Target, a GAF domain-containing protein from Actinomycetota: MRACGLEALERILSDDGEPDDVLRSAVGALAEEPALVWAGVAFLEENELELGPQAGEPDEARRRRFPIVYNGSPVGELWVDGDSDSDFLAHVADLLSTHVLIGWDTRGERWDP

Starting nanobody (VHH), numbered sequentially along its chain: EVQLVESGGGLVQPGGSLRLSCAASGFEDFSALQIGWVRRAPGKGEELVARIRIKVRFTSYADSVKGRFTISADISKNTAYLQMNSLRVEDTAVYYCARATRYRGGSYYYLDYWGQGTLVTVSS

The predicted pose of the binder on its target:
């Protein structure tokens, strides 16, 4: 049945829509996978991980983390709660790498302290 | 005390080139930063023209400058650069560099530690 799950994720991630919307759709699709109850993407910000988009019902006791890597260096992590296949999740993490990086377009707003 | 300082602006003819510098000081780990170049021109809002995640060397550009501008960084000098080639009159603006970061747990970014700005004027 679930070659469709990977195909759905690949379709979402090949979409050139707004990067944050693509990431939210991806975690939403992962949270719908039968073996998963929650998914999130953590961004690596100045050597610390910061959780961003997420979907589903968290169960931290079942949390697994998969590195998201760009140019051989970590840029974030895919977090899931549940027991889905590790090779599948690692592949999804590979597909996320450029979306994690592109989703930082702030359009140059100045921010007051 | 953390600080970003821009330099390299000036007057240049259309088709010319300039290189802007963004010297960083006081940061614990320059290589872990993301630096953006933002410009402000009369009659237009602010535009993020280029950004770099320094350690991983990921770069992105606004459509208006793709193929003409190149952002880079030299970690040993704690400095980011914006090489601007094939300059046009519409590139006239004050150029700022800033640190870009995402709020913990948030879905949006902010820019801080703005430099003073450096003026680029492209005029025949």
């Amino acid at each position: 049945m679930r070659a469709c799950g990977l195909e759905a994720l690949e379709r979402i991630l090949s979409d050139d829509g707004e990067p944050d919307d693509v990431l939210r759709s991806a975690v939403g699709a992962l949270a719908e996978e039968p073996a998963l109850v929650w998914a999130g993407v953590a961004f690596l910000e100045e050597n610390e991980l910061e959780l961003g988009p997420q979907a589903g019902e968290p169960d931290e006791a079942r949390r697994r983390r998969f590195p998201i890597v760009y140019n051989g260096s970590p840029v974030g992590e895919l977090w899931v709660d549940g027991d889905s296949d590790s090779d599948f999740l690692a592949h999804v993490a590979d597909l996320l790498s450029t979306h994690v990086l592109i989703g930082w377009d702030t359009r140059g707003e100045r921010w007051d302290p | 005390e953390v600080q970003l300082v821009e330099s390299g602006g000036g007057l240049v003819q259309p088709g010319g080139s300039l290189r802007l510098s963004c010297a960083a000081s006081g940061f614990e780990d320059f290589s872990a930063l993301q630096i953006g170049w933002v410009r402000r021109a009369p009659g237009k809002g602010e535009e993020l023209v280029a950004r770099i995640r320094i350690k991983v060397r990921f770069t992105s550009y606004a459509d208006s400058v793709k193929g003409r501008f190149t952002i880079s960084a030299d970690i040993s000098k704690n400095t980011a650069y914006l090489q601007m080639n094939s300059l046009r009159v519409e590139d006239t603006a004050v150029y700022y560099c800033a640190r870009a970061t995402r709020y913990r747990g948030g879905s949006y970014y902010y820019l801080d530690y703005w430099g003073q700005g450096t003026l680029v004027t492209v005029s025949s």

All structures and binding effects here are predicted by computation, not measured in a laboratory.

## Variant 1: R51D/G105F

Q: Binder R51, in CDR2, hydrogen-bonds to the target's L101 backbone and rests on W104. Binder G105, in CDR3, pairs backbone to backbone with target L51. Does R51D/G105F reduce predicted affinity?

A: Yes, it reduces it, and no reliable binding pose emerges. Reversing a charge or crowding the backbone pairing could each be responsible. The starting design remains the parent, the best design so far.

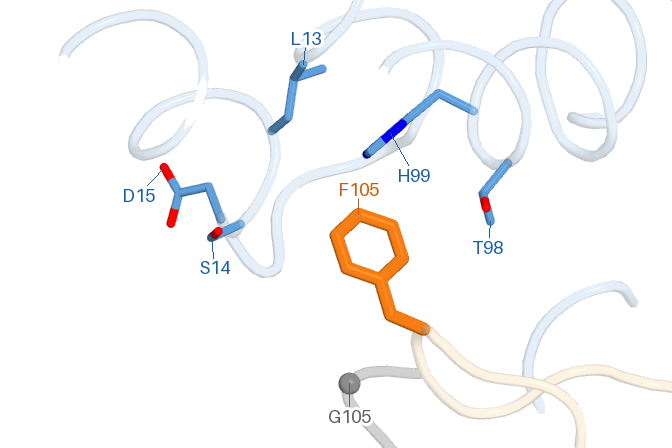
G105F near target L13, S14 and H99, with the old binder laid onto the new pose (old side chain gray, new one orange, target residues blue). Here and below, any dashes link polar atoms that lie close in one sampled model; the discussion ignores those that don't recur across predictions.

## Variant 2: D29G

Q: In CDR1, binder D29 hydrogen-bonds to target N47. Is D29G expected to enhance or reduce affinity?

A: It is expected to reduce it, and the pose becomes uncertain. Glycine has no side chain to accept that bond and may also loosen the loop. D29 stays.

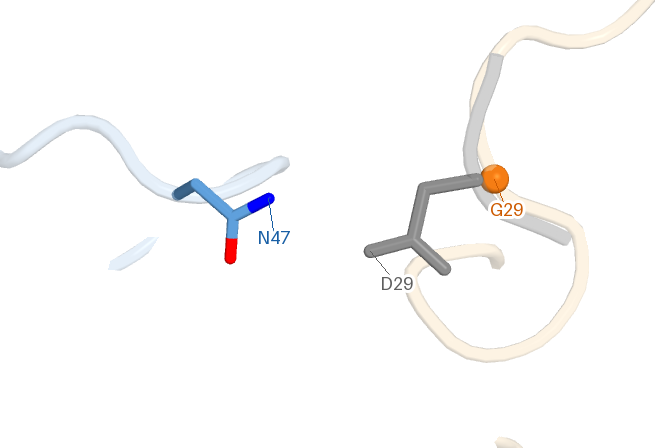
D29G beside target N47.

## Variant 3: F58H

Q: Binder F58, in CDR2, sits against target Y70, L101 and I102. Does F58H improve predicted binding, or is it a liability?

A: It's a predicted liability and is dropped. The binder cannot be placed with confidence, and the smaller, more polar histidine probably suits this hydrophobic patch poorly.

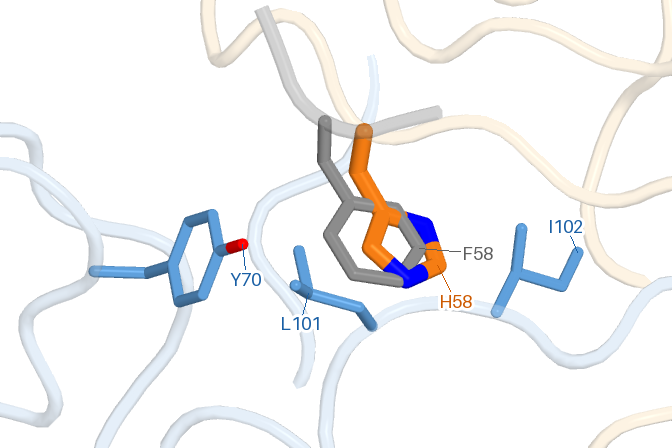
F58H with target Y70, L101 and I102.

## Variant 4: R53F/Y108G

Q: Binder R53, in CDR2, hydrogen-bonds to the target's L44 backbone, while binder Y108, in CDR3, leans on target W111. Is R53F/Y108G likely to gain or lose affinity?

A: It is predicted to gain, and becomes the parent. F53 lies against target V75 and L101, while binder G108 only grazes target G103 and D105. Binder R102 adds a backbone hydrogen bond to target E45, and binder S107 and W114 meet target F43 and W111, respectively. Phenylalanine may extend the hydrophobic contact while glycine lets CDR3 resettle, but neither can be credited alone.

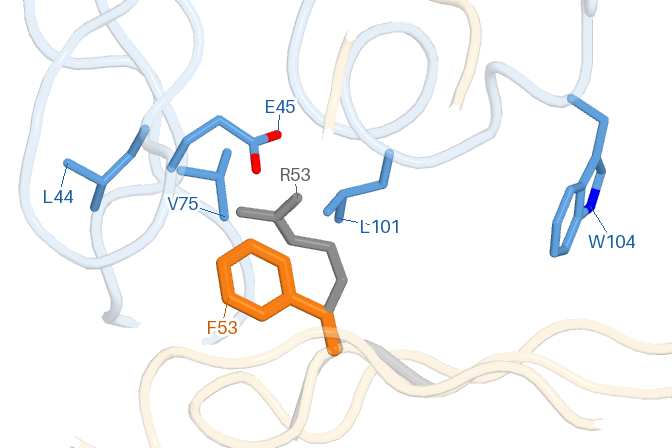
R53F among target L44, V75, L101 and W104.

## Variant 5: Y109H/Y110F

Q: In CDR3, binder Y109 rests on target G103, and binder Y110 brushes target R110. Does Y109H/Y110F leave modelled binding better or worse than the parent's?

A: Neither; it looks about equal, so the parent stays. The pose shifts, with H109 skimming target D112 and F110 lying against target W104 and W111. Binder Q34 and R102 gain hydrogen bonds, while R51 loses its bond and V56 loses some packing. These changes may cancel out.

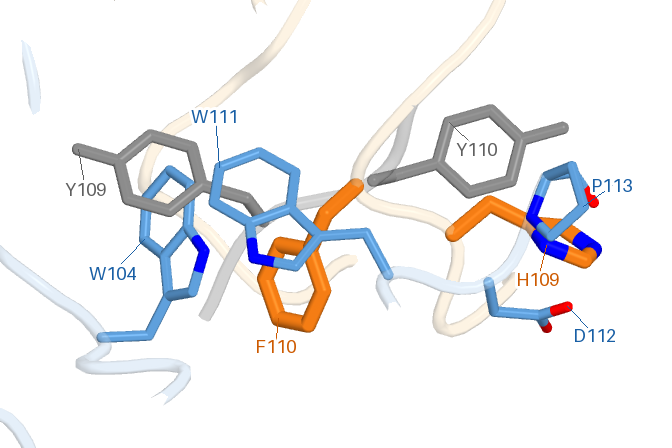
Y109H/Y110F near target W104, W111 and D112, with the old binder laid onto the new pose.

## Variant 6: A100N/R104S

Q: Binder A100 lightly touches target E45, and binder R104, also in CDR3, forms a salt bridge with target E50. Does A100N/R104S reduce computed affinity?

A: Yes, sharply, and the pair is discarded. No dependable pose remains. Crowding by asparagine or loss of the salt bridge could explain it, and this variant cannot separate them.

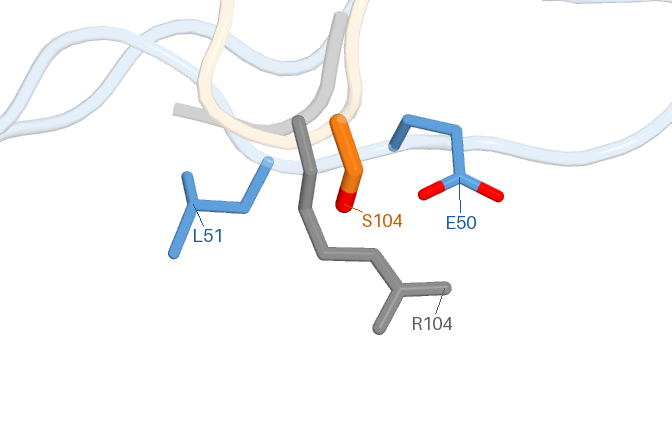
R104S, one mutation of the pair, beside target E50 and L51.

## Variant 7: R104S

Q: Is R104S alone, which removes the binder's salt bridge to target E50, expected to enhance or reduce affinity?

A: It is expected to do neither, and is not kept. S104 barely reaches target E50 and L51. Binder L48 meets target T106, while binder F53 leaves target V75. The bridge seems dispensable, which points to A100N, alone or in combination, as the cause of the previous loss.

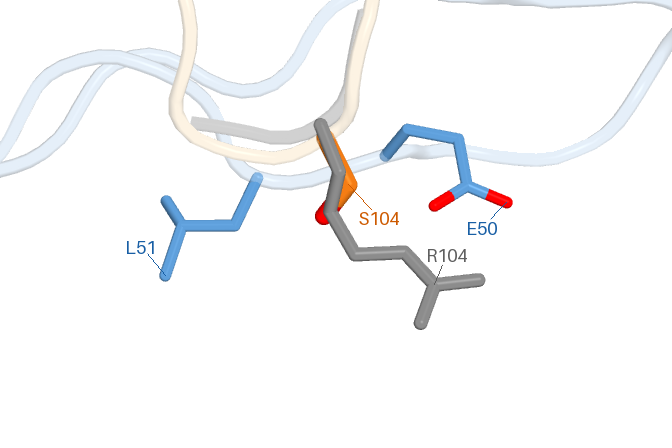
R104S with target E50 and L51.

## Variant 8: S107T

Q: Binder S107, in CDR3, hydrogen-bonds to target D20 through backbone and side chain, and nestles against D20 and F43. Does S107T help or hurt predicted binding?

A: Neither; it's neutral, and the parent stands. T107 keeps the side-chain bond and contacts target D20, L23 and P53. The retained hydroxyl probably does the same job, with the extra methyl adding little.

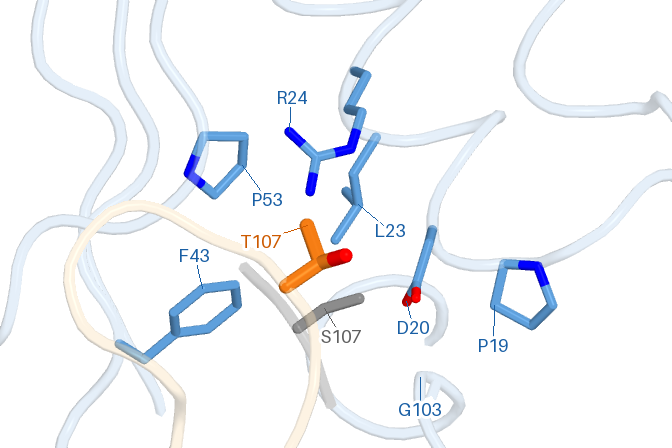
S107T among target D20, L23, F43 and P53.

## Variant 9: Y103P

Q: Binder Y103, in CDR3, lies against target E109. Is Y103P likely to gain or lose affinity?

A: Likely neither; predicted affinity holds, and Y103 stays. Proline makes no lasting target contact. Binder R102 also loses its packing against target E45, and binder S107 its bonds to target D20. The contacts do not explain why this is tolerated.

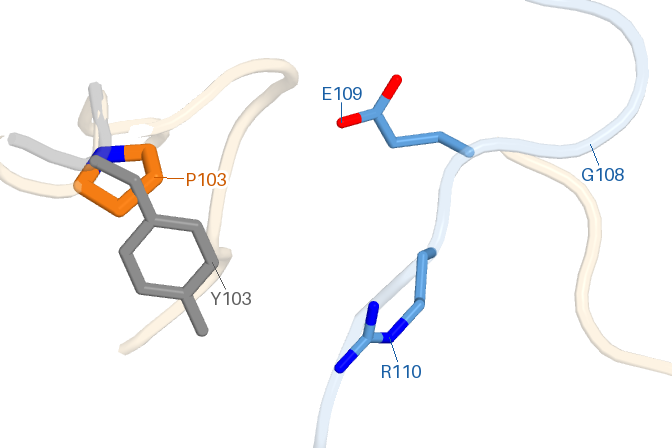
Y103P near target G108, E109 and R110.

## Variant 10: F58W

Q: Binder F58 still covers target Y70, L101 and I102. Does F58W leave predicted binding better or worse than the parent's?

A: Far worse, with no trustworthy pose, so F58 is retained. Tryptophan may be too bulky. Since histidine also fares poorly, the patch seems to need a nonpolar ring of phenylalanine's size.

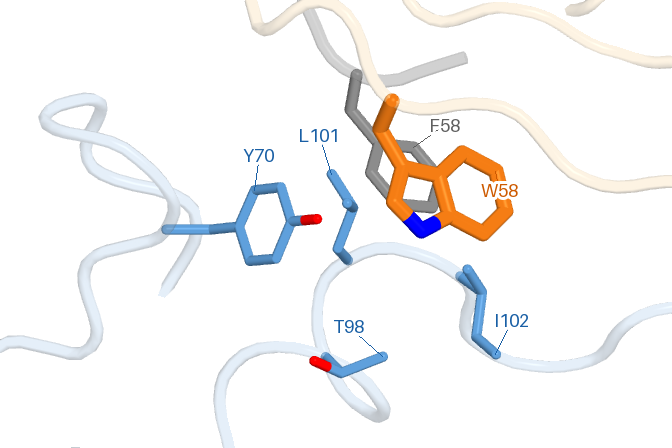
F58W with target Y70, T98, L101 and I102.

## Variant 11: R51L/Y109F

Q: Binder R51 bonds to the target's L101 backbone, and binder Y109 touches target G103. Does R51L/Y109F reduce modelled affinity?

A: Yes, greatly, and neither mutation is kept. The binder's placement is unresolved. Both mutations remove hydrogen-bonding groups, which may matter, but the blame cannot be divided.

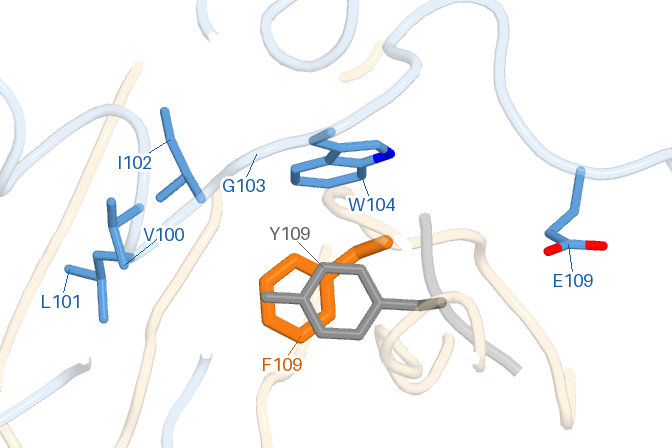
Y109F near target L101, G103 and W104.

## Variant 12: R51G

Q: Is R51G, which removes the binder side chain bonded to the target's L101 backbone, expected to enhance or reduce affinity?

A: It is expected to reduce it, so R51 stays. G51 scarcely touches target W104. Binder Q34, F53 and A100 close in on that tryptophan, but binder F53 loses target V75 and binder V56 loses target S73. Every variant replacing R51 fares worse, suggesting that its long reach to the backbone anchors CDR2.

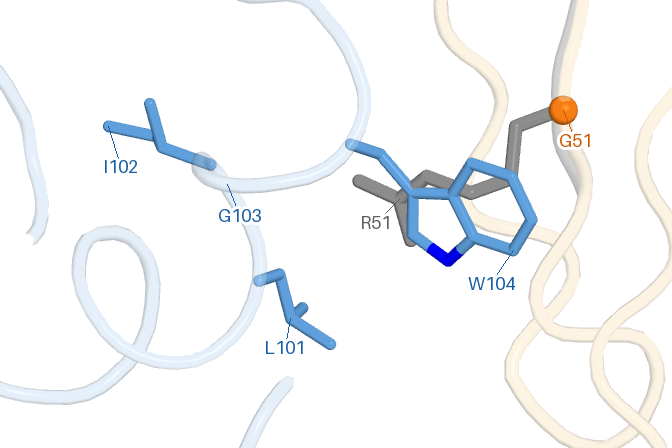
R51G beside target L101 and W104.

## Variant 13: T101R

Q: Binder T101, in CDR3, makes glancing contact with target E45. Does T101R improve binding, or is it a liability?

A: It improves predicted binding and joins the parent. R101 only brushes target E45, E46 and E50, and binder F53 and S107 lose some packing, so direct contacts do not explain the gain. Attraction between arginine and this acidic cluster is a plausible reason.

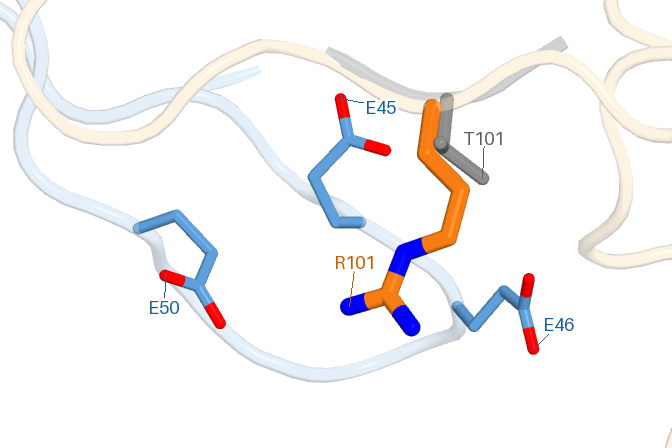
T101R with target E45, E46 and E50.

## Variant 14: R104S

Q: In this parent, binder R104 just grazes target L51. Is R104S likely to gain or lose affinity here?

A: Likely neither; computed affinity holds, and the parent is unchanged. Serine grazes the same leucine, and binder L111 gains contact with target W104. Again, this arginine appears to contribute little.

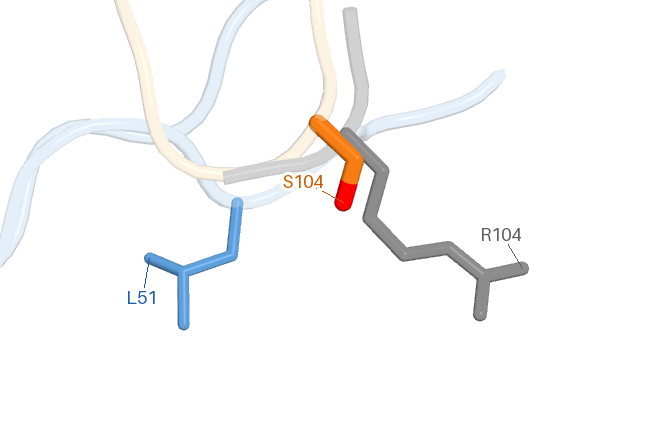
R104S beside target L51.

## Variant 15: S107T

Q: Binder S107 now hydrogen-bonds to target D20 and rests on target F43. Does S107T leave predicted binding better or worse?

A: Neither; it looks about equal, and S107 stays. Threonine fits against target D20, F43 and P53 without the hydrogen bond, and binder R101 settles against target E45. Added packing may offset the lost bond.

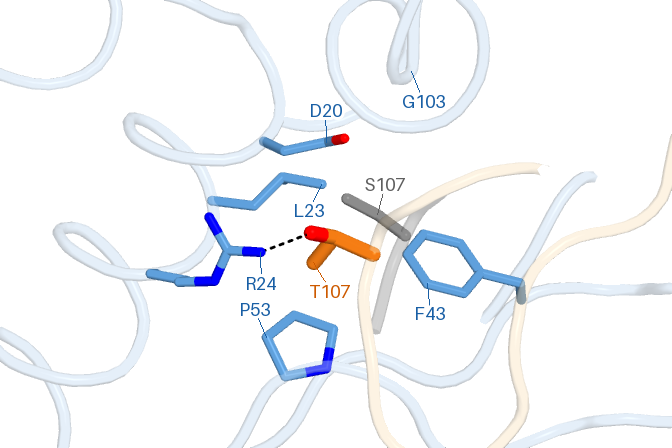
S107T among target D20, F43 and P53.

## Variant 16: G108Q

Q: Binder G108, in CDR3, hardly touches target D20. Does G108Q reduce predicted affinity?

A: No, it raises it, and this variant becomes the parent. Q108 hydrogen-bonds to target D20, and binder R101 gains packing against target E45. Glutamine probably supplies the reach and hydrogen-bond donor that glycine lacks, with more flexibility than the original tyrosine.

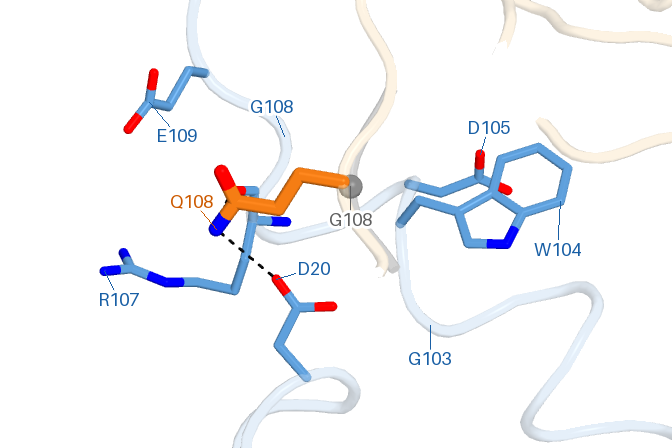
G108Q on the binder, near target D20, G103 and D105.

## Variant 17: R99F

Q: Binder R99, in CDR3, lies along target E46 and forms a salt bridge with it. Is R99F expected to enhance or reduce affinity?

A: It is expected to reduce it severely, and is rejected. F99 finds no stable target contact. Binder R101 loses its packing against target E45 and its salt bridge to E50, and binder R102 loses its backbone bond to target E45. R99 probably holds this stretch of CDR3 against the acidic cluster.

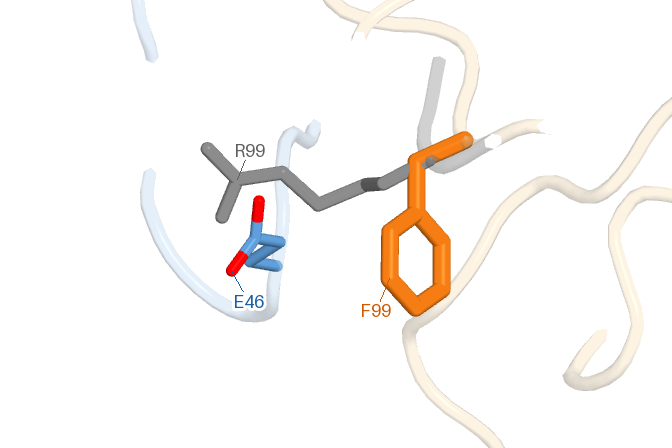
R99F beside target E46.

## What the predictions favor

The best design overall carries R53F/T101R/Y108Q relative to the start: EVQLVESGGGLVQPGGSLRLSCAASGFEDFSALQIGWVRRAPGKGEELVARIFIKVRFTSYADSVKGRFTISADISKNTAYLQMNSLRVEDTAVYYCARARRYRGGSQYYLDYWGQGTLVTVSS

It is predicted to bind far better than the starting design, with moderate confidence in the modelled interface.

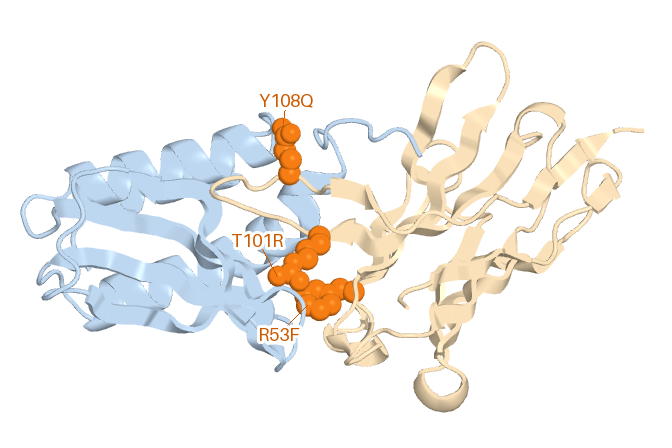
The whole final complex, with the target pale blue, the binder pale orange and side chains that differ from the start as orange spheres.

The predictions favor positive charge facing target E45, E46 and E50, supplied by binder R99, R101 and R102. They favor nonpolar side chains over target Y70, V75, L101 and I102, supplied by binder F58, V56 and F53, although F53 is never tested alone.

Hydrogen bonds complete the modelled interface: binder R51 to the target's L101 backbone, binder D29 to target N47, binder S107 and Q108 to target D20, and the binder's G105 backbone to target L51. Binder positions 103, 104, 107, 109 and 110 tolerate the mutations made in the neutral variants, without benefit.

The predictions argue against replacing binder R51 or R99, trimming D29 to glycine, or making F58 larger or more polar. Added bulk at binder A100 or G105 is also suspect, though that evidence comes only from paired mutations.